The target was the HipA N-terminal subdomain 1 domain-containing protein from Kosmotogaceae.

Target sequence: MRKAVLYYRAEPDRKIPIGFLVFDGKHYSFEYDETALKNSETSSLIDILPFSRQTVTYSNKLFPFFSRRLPDKKRRDYHTILDRFGIRNNAELELLFVNNGRLPTDNFEITEIR

Starting minibinder sequence: QEITEEELRKAFPNFRWRVDADNILYIYAGKYSIVLDLKDFDGNIEKVYETAEEFMDYIEELEKEEQ

The two are predicted to dock like this:
């Protein structure tokens, strides 16, 4: 079982947990942090996210919100990228964690937890 | 070939659902939600329904183990 926290970087030195991404070996799930749902600062951020506020959301593949942060699998150099980072298994999750899933266009980041 | 809103309405008459601009189908099943990428189905609504049904059956079995 792999678990990660979705954070929003409200400031350079302050991250706010938003929710939890879980992979059980077969399926992904996402669930919001209860404090983030009640917090006025993060509630408007949650409104633009694709996940249900009230329930656990399940997917048979990595959710598009996360997978759009990864190199396109159709790139000629995709396997070279995997080799460069020493990735052998669970390529999507490992790629997601390489740079904490950061994009230059938003302030979200993802950190794996044990 | 695109899957239409009419096809989705007929396939999922008892669920709230939506499709976003990236062709991602969201189905709200009361106690949980599921996500399917419609691009994976090549316009075949019957395959969408079958996949969603199998997925919901799997999730509901998982949730029984938590009781």
């Amino acid at each position: 079982m792999r678990k990660a926290v979705l954070y929003y970087r409200a400031e350079p030195d302050r991250k706010i947990p938003i929710g939890f991404l879980v992979f059980d070996g077969k399926h992904y799930s996402f669930e919001y942090d209860e404090t983030a749902l009640k917090n006025s600062e993060t509630s408007s951020l949650i409104d633009i996210l694709p996940f249900s506020r009230q329930t656990v959301t399940y997917s048979n593949k990595l959710f598009p919100f996360f997978s759009r942060r990864l190199p396109d699998k159709k790139r000629r150099d995709y396997h070279t990228i995997l080799d460069r980072f020493g990735i052998r298994n669970n390529a999507e999750l490992e790629l997601l964690f390489v740079n904490n899933g950061r994009l230059p266009t938003d302030n979200f980041e993802i950190t794996e937890i044990r | 070939q695109e899957i239409t809103e009419e096809e989705l309405r007929k396939a999922f008459p008892n669920f709230r659902w939506r499709v976003d601009a990236d062709n991602i189908l969201y189905i709200y099943a009361g106690k949980y939600s599921i996500v399917l990428d419609l691009k994976d189905f090549d316009g075949n609504i019957e395959k969408v329904y079958e996949t969603a049904e199998e997925f919901m059956d799997y999730i509901e079995e998982l949730e029984k183990e938590e009781q």

All structures and outcomes described here were computed predictions, and none was measured in the laboratory.

## Variant 1: R18F/D22E

R18F/D22E was predicted to impair binding. In the starting design, binder R18 on the first strand grazed target P50, while the loop residue D22 made no lasting contact. The variant could not be placed reliably on the target, leaving the cause unclear.

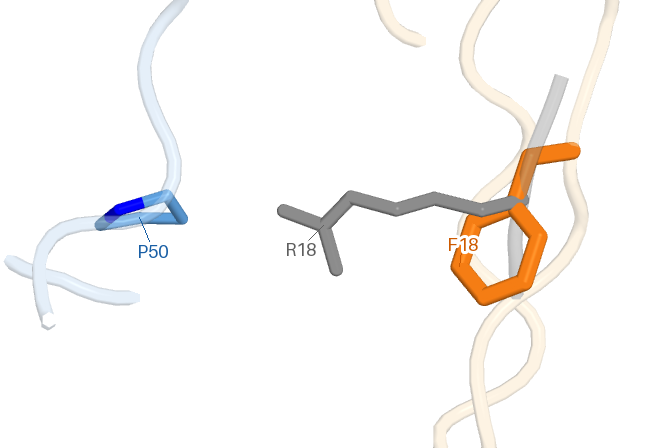
R18F is shown near target P50, with the old side chain gray, the new one orange and target residues blue. Only one of the repeated predictions is pictured each time, with dashes for its possible hydrogen bonds; the text follows the consensus of the predictions, so the two can differ.

## Variant 2: S33L/D40E

Predicted binding was weaker with S33L/D40E. Binder S33, on the third strand, had hydrogen-bonded to target T55 and paired backbones with V56 and Y58, while loop residue D40 formed a salt bridge with target K61. Leucine may have been too bulky and nonpolar here, but the variant's pose was uncertain and D40E could also have contributed.

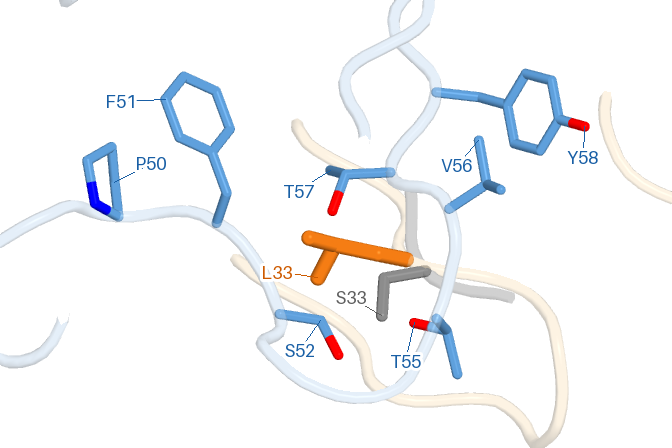
S33L is shown near target T55, V56, T57 and Y58, with the variant superimposed on the parent's pose.

## Variant 3: L8V/Y26W

L8V/Y26W was a better predicted binder and became the parent. On the binder's second strand, Y26 had rested against target P50; the larger tryptophan also reached F51 and T57. Binder V35 gained contact with target S59. Broader nonpolar contact plausibly helped, although L8V, away from the interface in the first helix, was not tested separately.

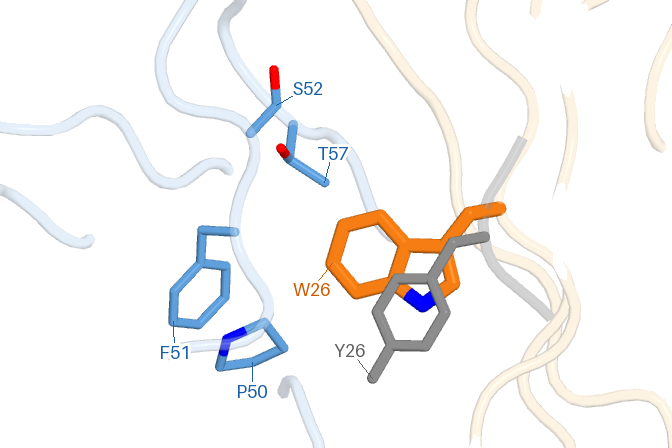
Y26W is shown with target P50, F51, S52 and T57.

## Variant 4: I24V/V35A/L62Y

I24V/V35A/L62Y was predicted to weaken binding. Binder position 24, on the second strand, still met target P64. On the third strand, A35 retained backbone pairing with target Y58 and contact with F63, and exchanged packing against S59 for a backbone hydrogen bond. Helical position 62 brushed target Y58 instead of D24. These modest shifts did not explain the decline.

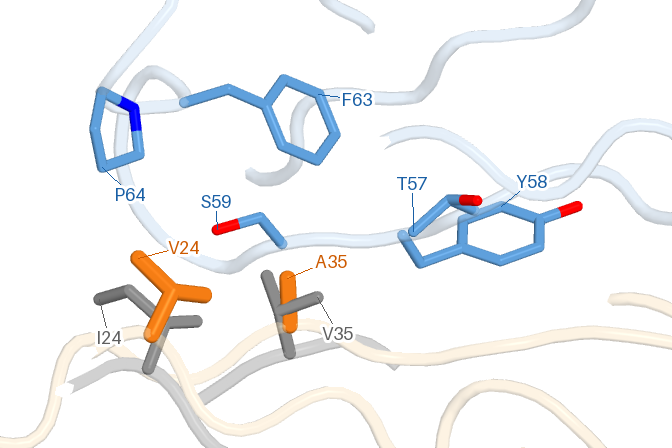
V35A and I24V are shown with target T57, Y58, S59, F63 and P64.

## Variant 5: W26H/D37N/E54D

W26H/D37N/E54D left predicted binding essentially unchanged, and the parent was kept. The smaller histidine only skimmed target P50, neutral N37 on the third strand lost the salt bridge to target K61, and helical position 54 stayed out of contact. The tolerance of these losses was unexplained and cautioned against treating W26 as essential.

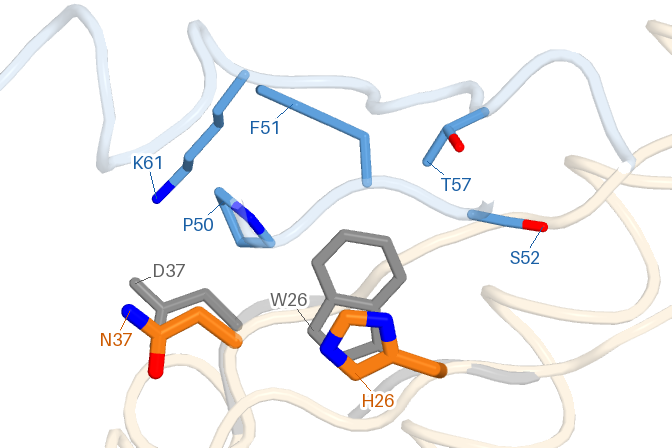
W26H and D37N are shown with target P50, F51, T57 and K61.

## Variant 6: Y28F/E65A

Y28F/E65A was expected to be a stronger binder and was carried forward. Without its hydroxyl, binder position 28 on the second strand lightly touched target T55 as well as S52. Position 65, in the second helix, made no steady contact either way. Binder K31 gained a backbone hydrogen bond to target V56, while R18 lost one to the P50 backbone. Extended strand pairing may have helped.

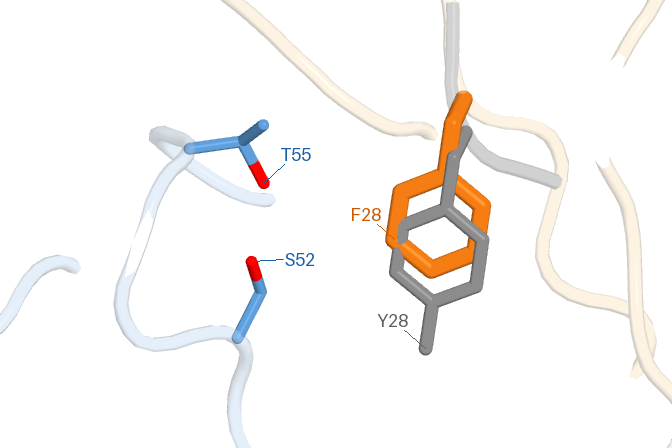
Y28F is shown beside target S52 and T55.

## Variant 7: R18M/L36N/F55Y

R18M/L36N/F55Y was a much poorer predicted binder. In the parent, F55 on the binder's second helix lay against target H27, Y58, S59 and N60, whereas strand residues R18 and L36 only grazed P50 and N60, respectively. Added polarity at 36 or 55 may have disturbed packing, but no dependable pose emerged to show this.

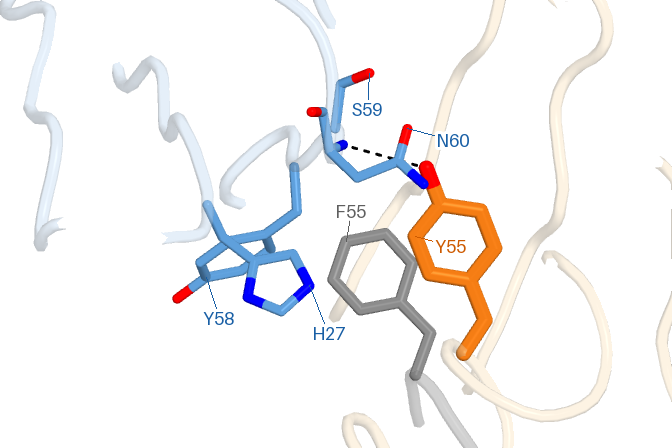
F55Y is shown with target H27, Y58, S59 and N60.

## Variant 8: I34V/F55Y

I34V/F55Y was predicted to impair binding severely. Binder Y55 formed hydrogen bonds with target N60, including its backbone, and kept contact with H27, but no longer lay against Y58 and S59. On the third strand, V34 remained as marginal to target Y58 as isoleucine had been. The new hydrogen bonds apparently did not offset lost packing, whether at the interface or within the binder.

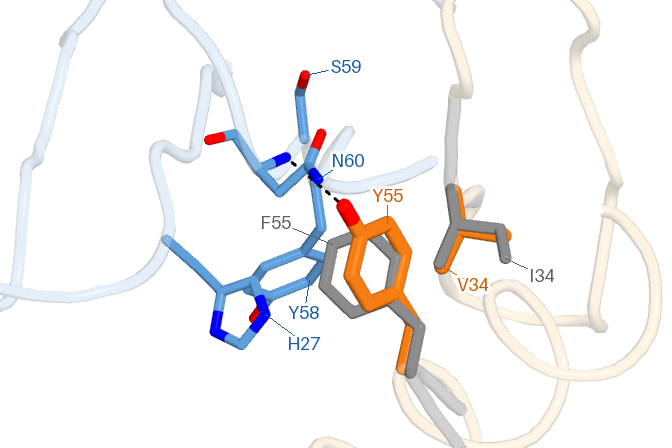
F55Y and I34V are shown with target H27, Y58, S59 and N60.

## Variant 9: Y32L/I34V/I59Y

Predicted binding was far weaker with Y32L/I34V/I59Y. Binder Y32 on the third strand and I59 on the second helix had both pressed against target Y58, with I34 at its edge. Reshaping all three may have spoiled the fit around that ring, although the variant's placement was too uncertain to tell.

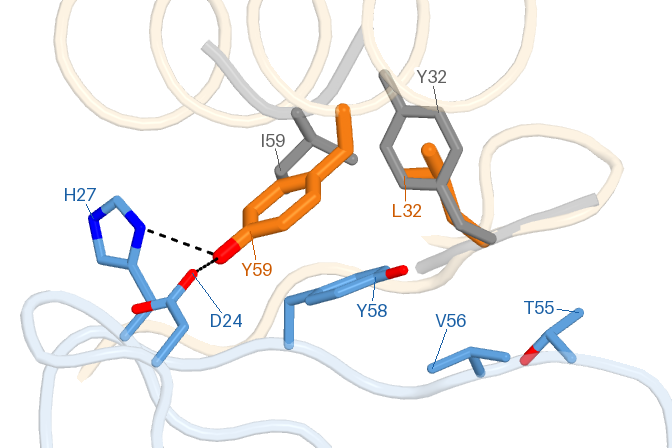
I59Y and Y32L are shown with target D24, H27, T55, V56 and Y58.

## Variant 10: K31L/I34V/V35Y

K31L/I34V/V35Y was expected to be a much weaker binder. Binder loop position 31 kept its backbone bond to target V56, V34 still skimmed target Y58, and Y35 added P64 to the contacts valine had made. These contacts did not explain the decline. I34V was common to three strongly disfavored variants, making it a suspect, though it was never isolated.

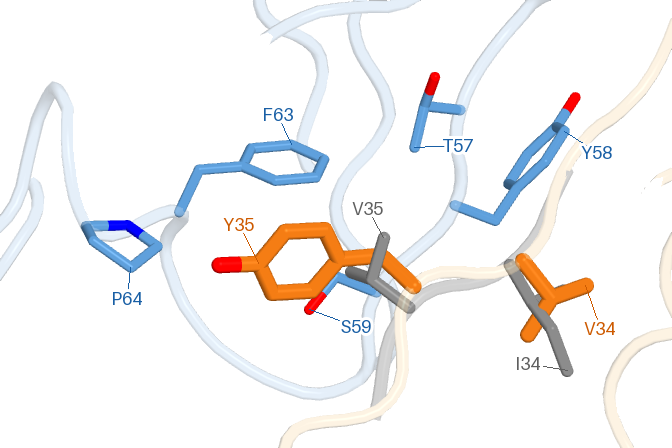
V35Y and I34V are shown with target T57, Y58, S59, F63 and P64.

## Variant 11: I34W/F55Q

I34W/F55Q was predicted to weaken binding greatly. Binder W34 made fuller contact with target Y58, but Q55 only brushed the four residues that phenylalanine had covered. A flexible, polar side chain probably filled that site poorly, and tryptophan may also have crowded the binder's core.

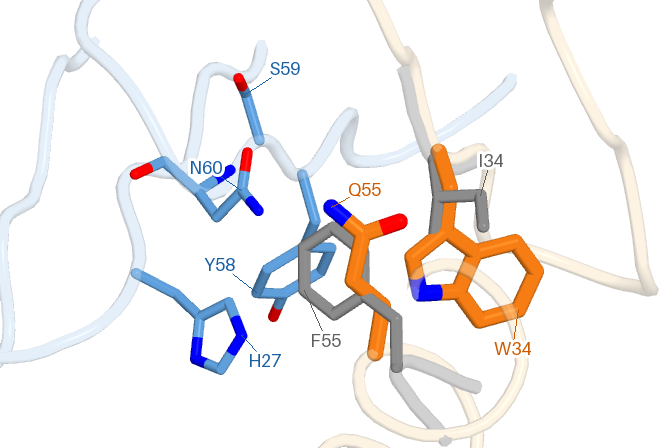
F55Q and I34W are shown with target H27, Y58, S59 and N60.

## Variant 12: I34F/D40Q

Predicted binding was about the same with I34F/D40Q, which was not retained. Binder F34 reached target Y58, S59 and N60, and Q40 replaced its salt bridge to K61 with a hydrogen bond. Binder Y58 and L62 gained contact with target Y58 while I59 lost it, and the D37 salt bridge disappeared. Gains and losses may have balanced.

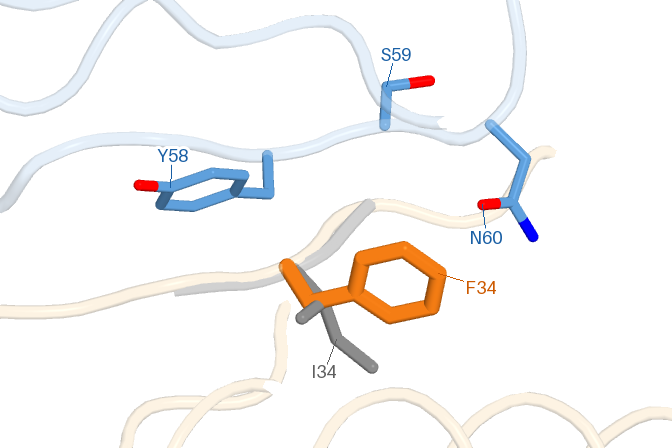
I34F is shown with target Y58, S59 and N60.

## Variant 13: V35A/E50K/F55I

V35A/E50K/F55I was predicted to strengthen binding and became the parent. Binder A35 again formed a backbone hydrogen bond to target S59, while I55 kept contact with S59 and N60 but released H27 and Y58. K50 made no lasting contact. Along the same helix, T51 now met target N60, and E54 gained a salt bridge to K26 and a hydrogen bond to H27. The smaller side chains may have let the helix settle differently, although V35A had also appeared in a poorer variant.

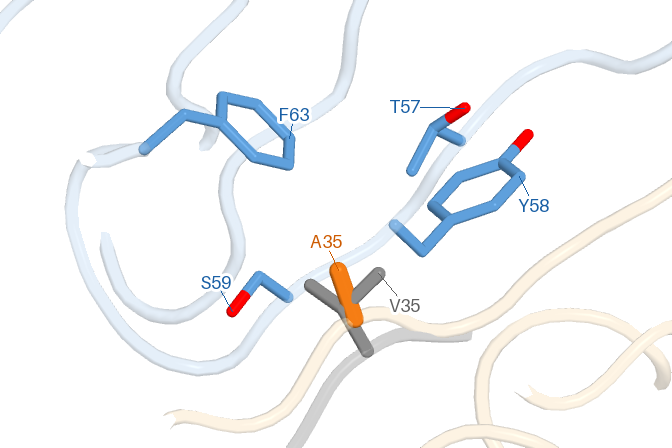
V35A is shown with target T57, Y58, S59 and F63.

## Variant 14: E54L/I59D

E54L/I59D was a far poorer predicted binder. On the binder's second helix, leucine could not maintain the polar bonds to target K26 and H27, and charged D59 scarcely reached the target Y58 ring that isoleucine had contacted. Binder K31, S33 and Y58 also lost hydrogen bonds. Both substitutions plausibly mismatched their surroundings.

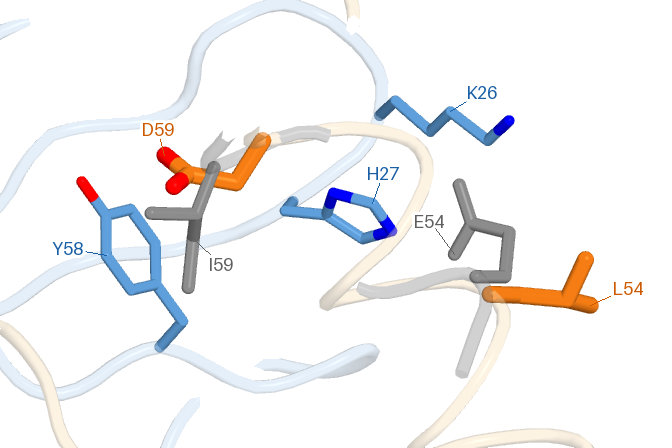
E54L and I59D are shown with target K26, H27 and Y58.

## Variant 15: A21S/Y58F

A21S/Y58F had little effect on predicted binding and was set aside. Binder loop position 21 remained out of contact. On the second helix, F58 lost tyrosine's hydrogen bond and packing with target D24 but still met H27 and Y58, suggesting that the ring mattered more than the hydroxyl.

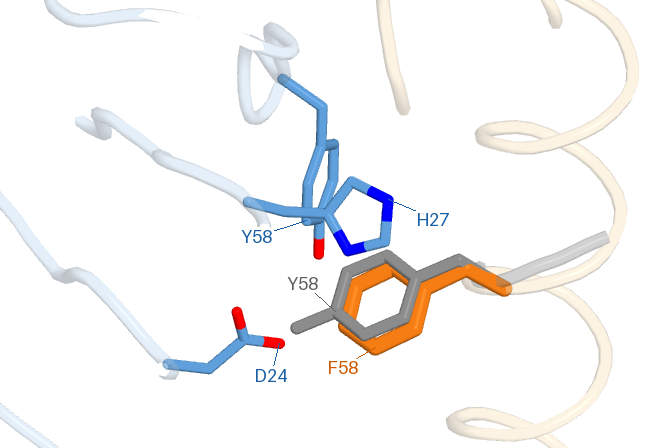
Binder Y58F is shown with target D24, H27 and Y58.

## Variant 16: A21S/E53Q/Y58F

A21S/E53Q/Y58F was a comparable predicted binder and did not replace the parent. Neither binder S21 nor helical Q53 engaged the target. F58 lay against target D24, H27 and Y58 without a hydrogen bond, again suggesting that the hydroxyl was dispensable.

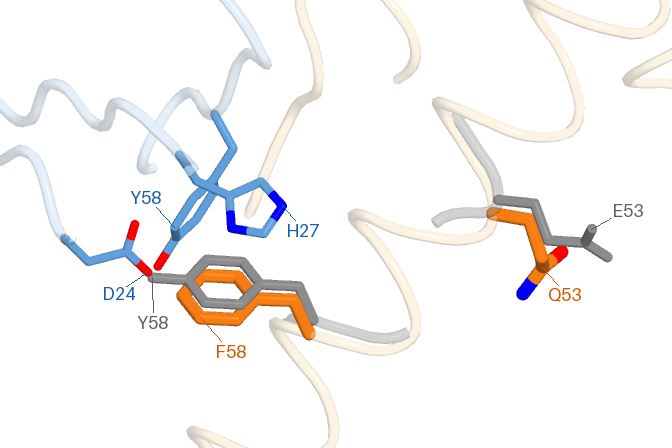
Binder Y58F and E53Q are shown with target D24, H27 and Y58.

## The final design and the target's preferences

Variant 13 was the best overall, carrying L8V/Y26W/Y28F/V35A/E50K/F55I/E65A. Its interface was modelled with confidence, and its predicted binding was far stronger than that of the starting design.

Final sequence: QEITEEEVRKAFPNFRWRVDADNILWIFAGKYSIALDLKDFDGNIEKVYKTAEEIMDYIEELEKAEQ

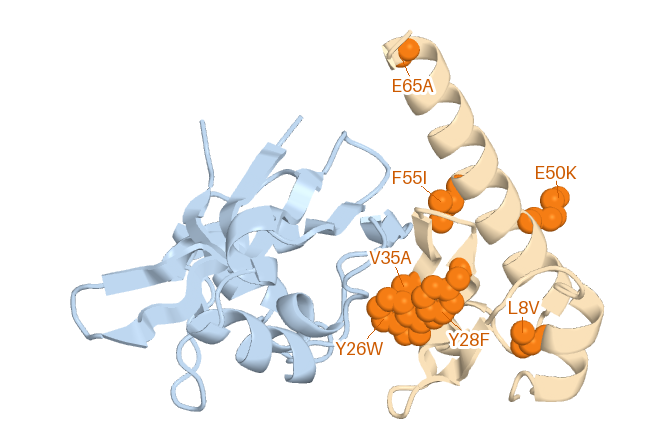
The final complex is shown with the target pale blue, the binder pale orange and side chains differing from the start as orange spheres.

The predictions favored backbone pairing of binder positions 31, 33 and 35 with target V56 and Y58, with serine at 33 and a small residue at 35. Around target Y58 they favored the nonpolar surfaces of binder Y32, I59, L62 and an aromatic residue at 58. Isoleucine or phenylalanine suited position 55, and glutamate at 54 complemented target K26 and H27. Binder I24 and W26 covered target P64 and P50, although the tryptophan and the salt bridges to target K61 could be lost without a net predicted cost.

The predictions disfavored variants with leucine at 33 or 54, valine at 34, tyrosine at 35, tyrosine or glutamine at 55, and aspartate or tyrosine at 59. Because every variant combined substitutions, these preferences remained inferences about individual positions.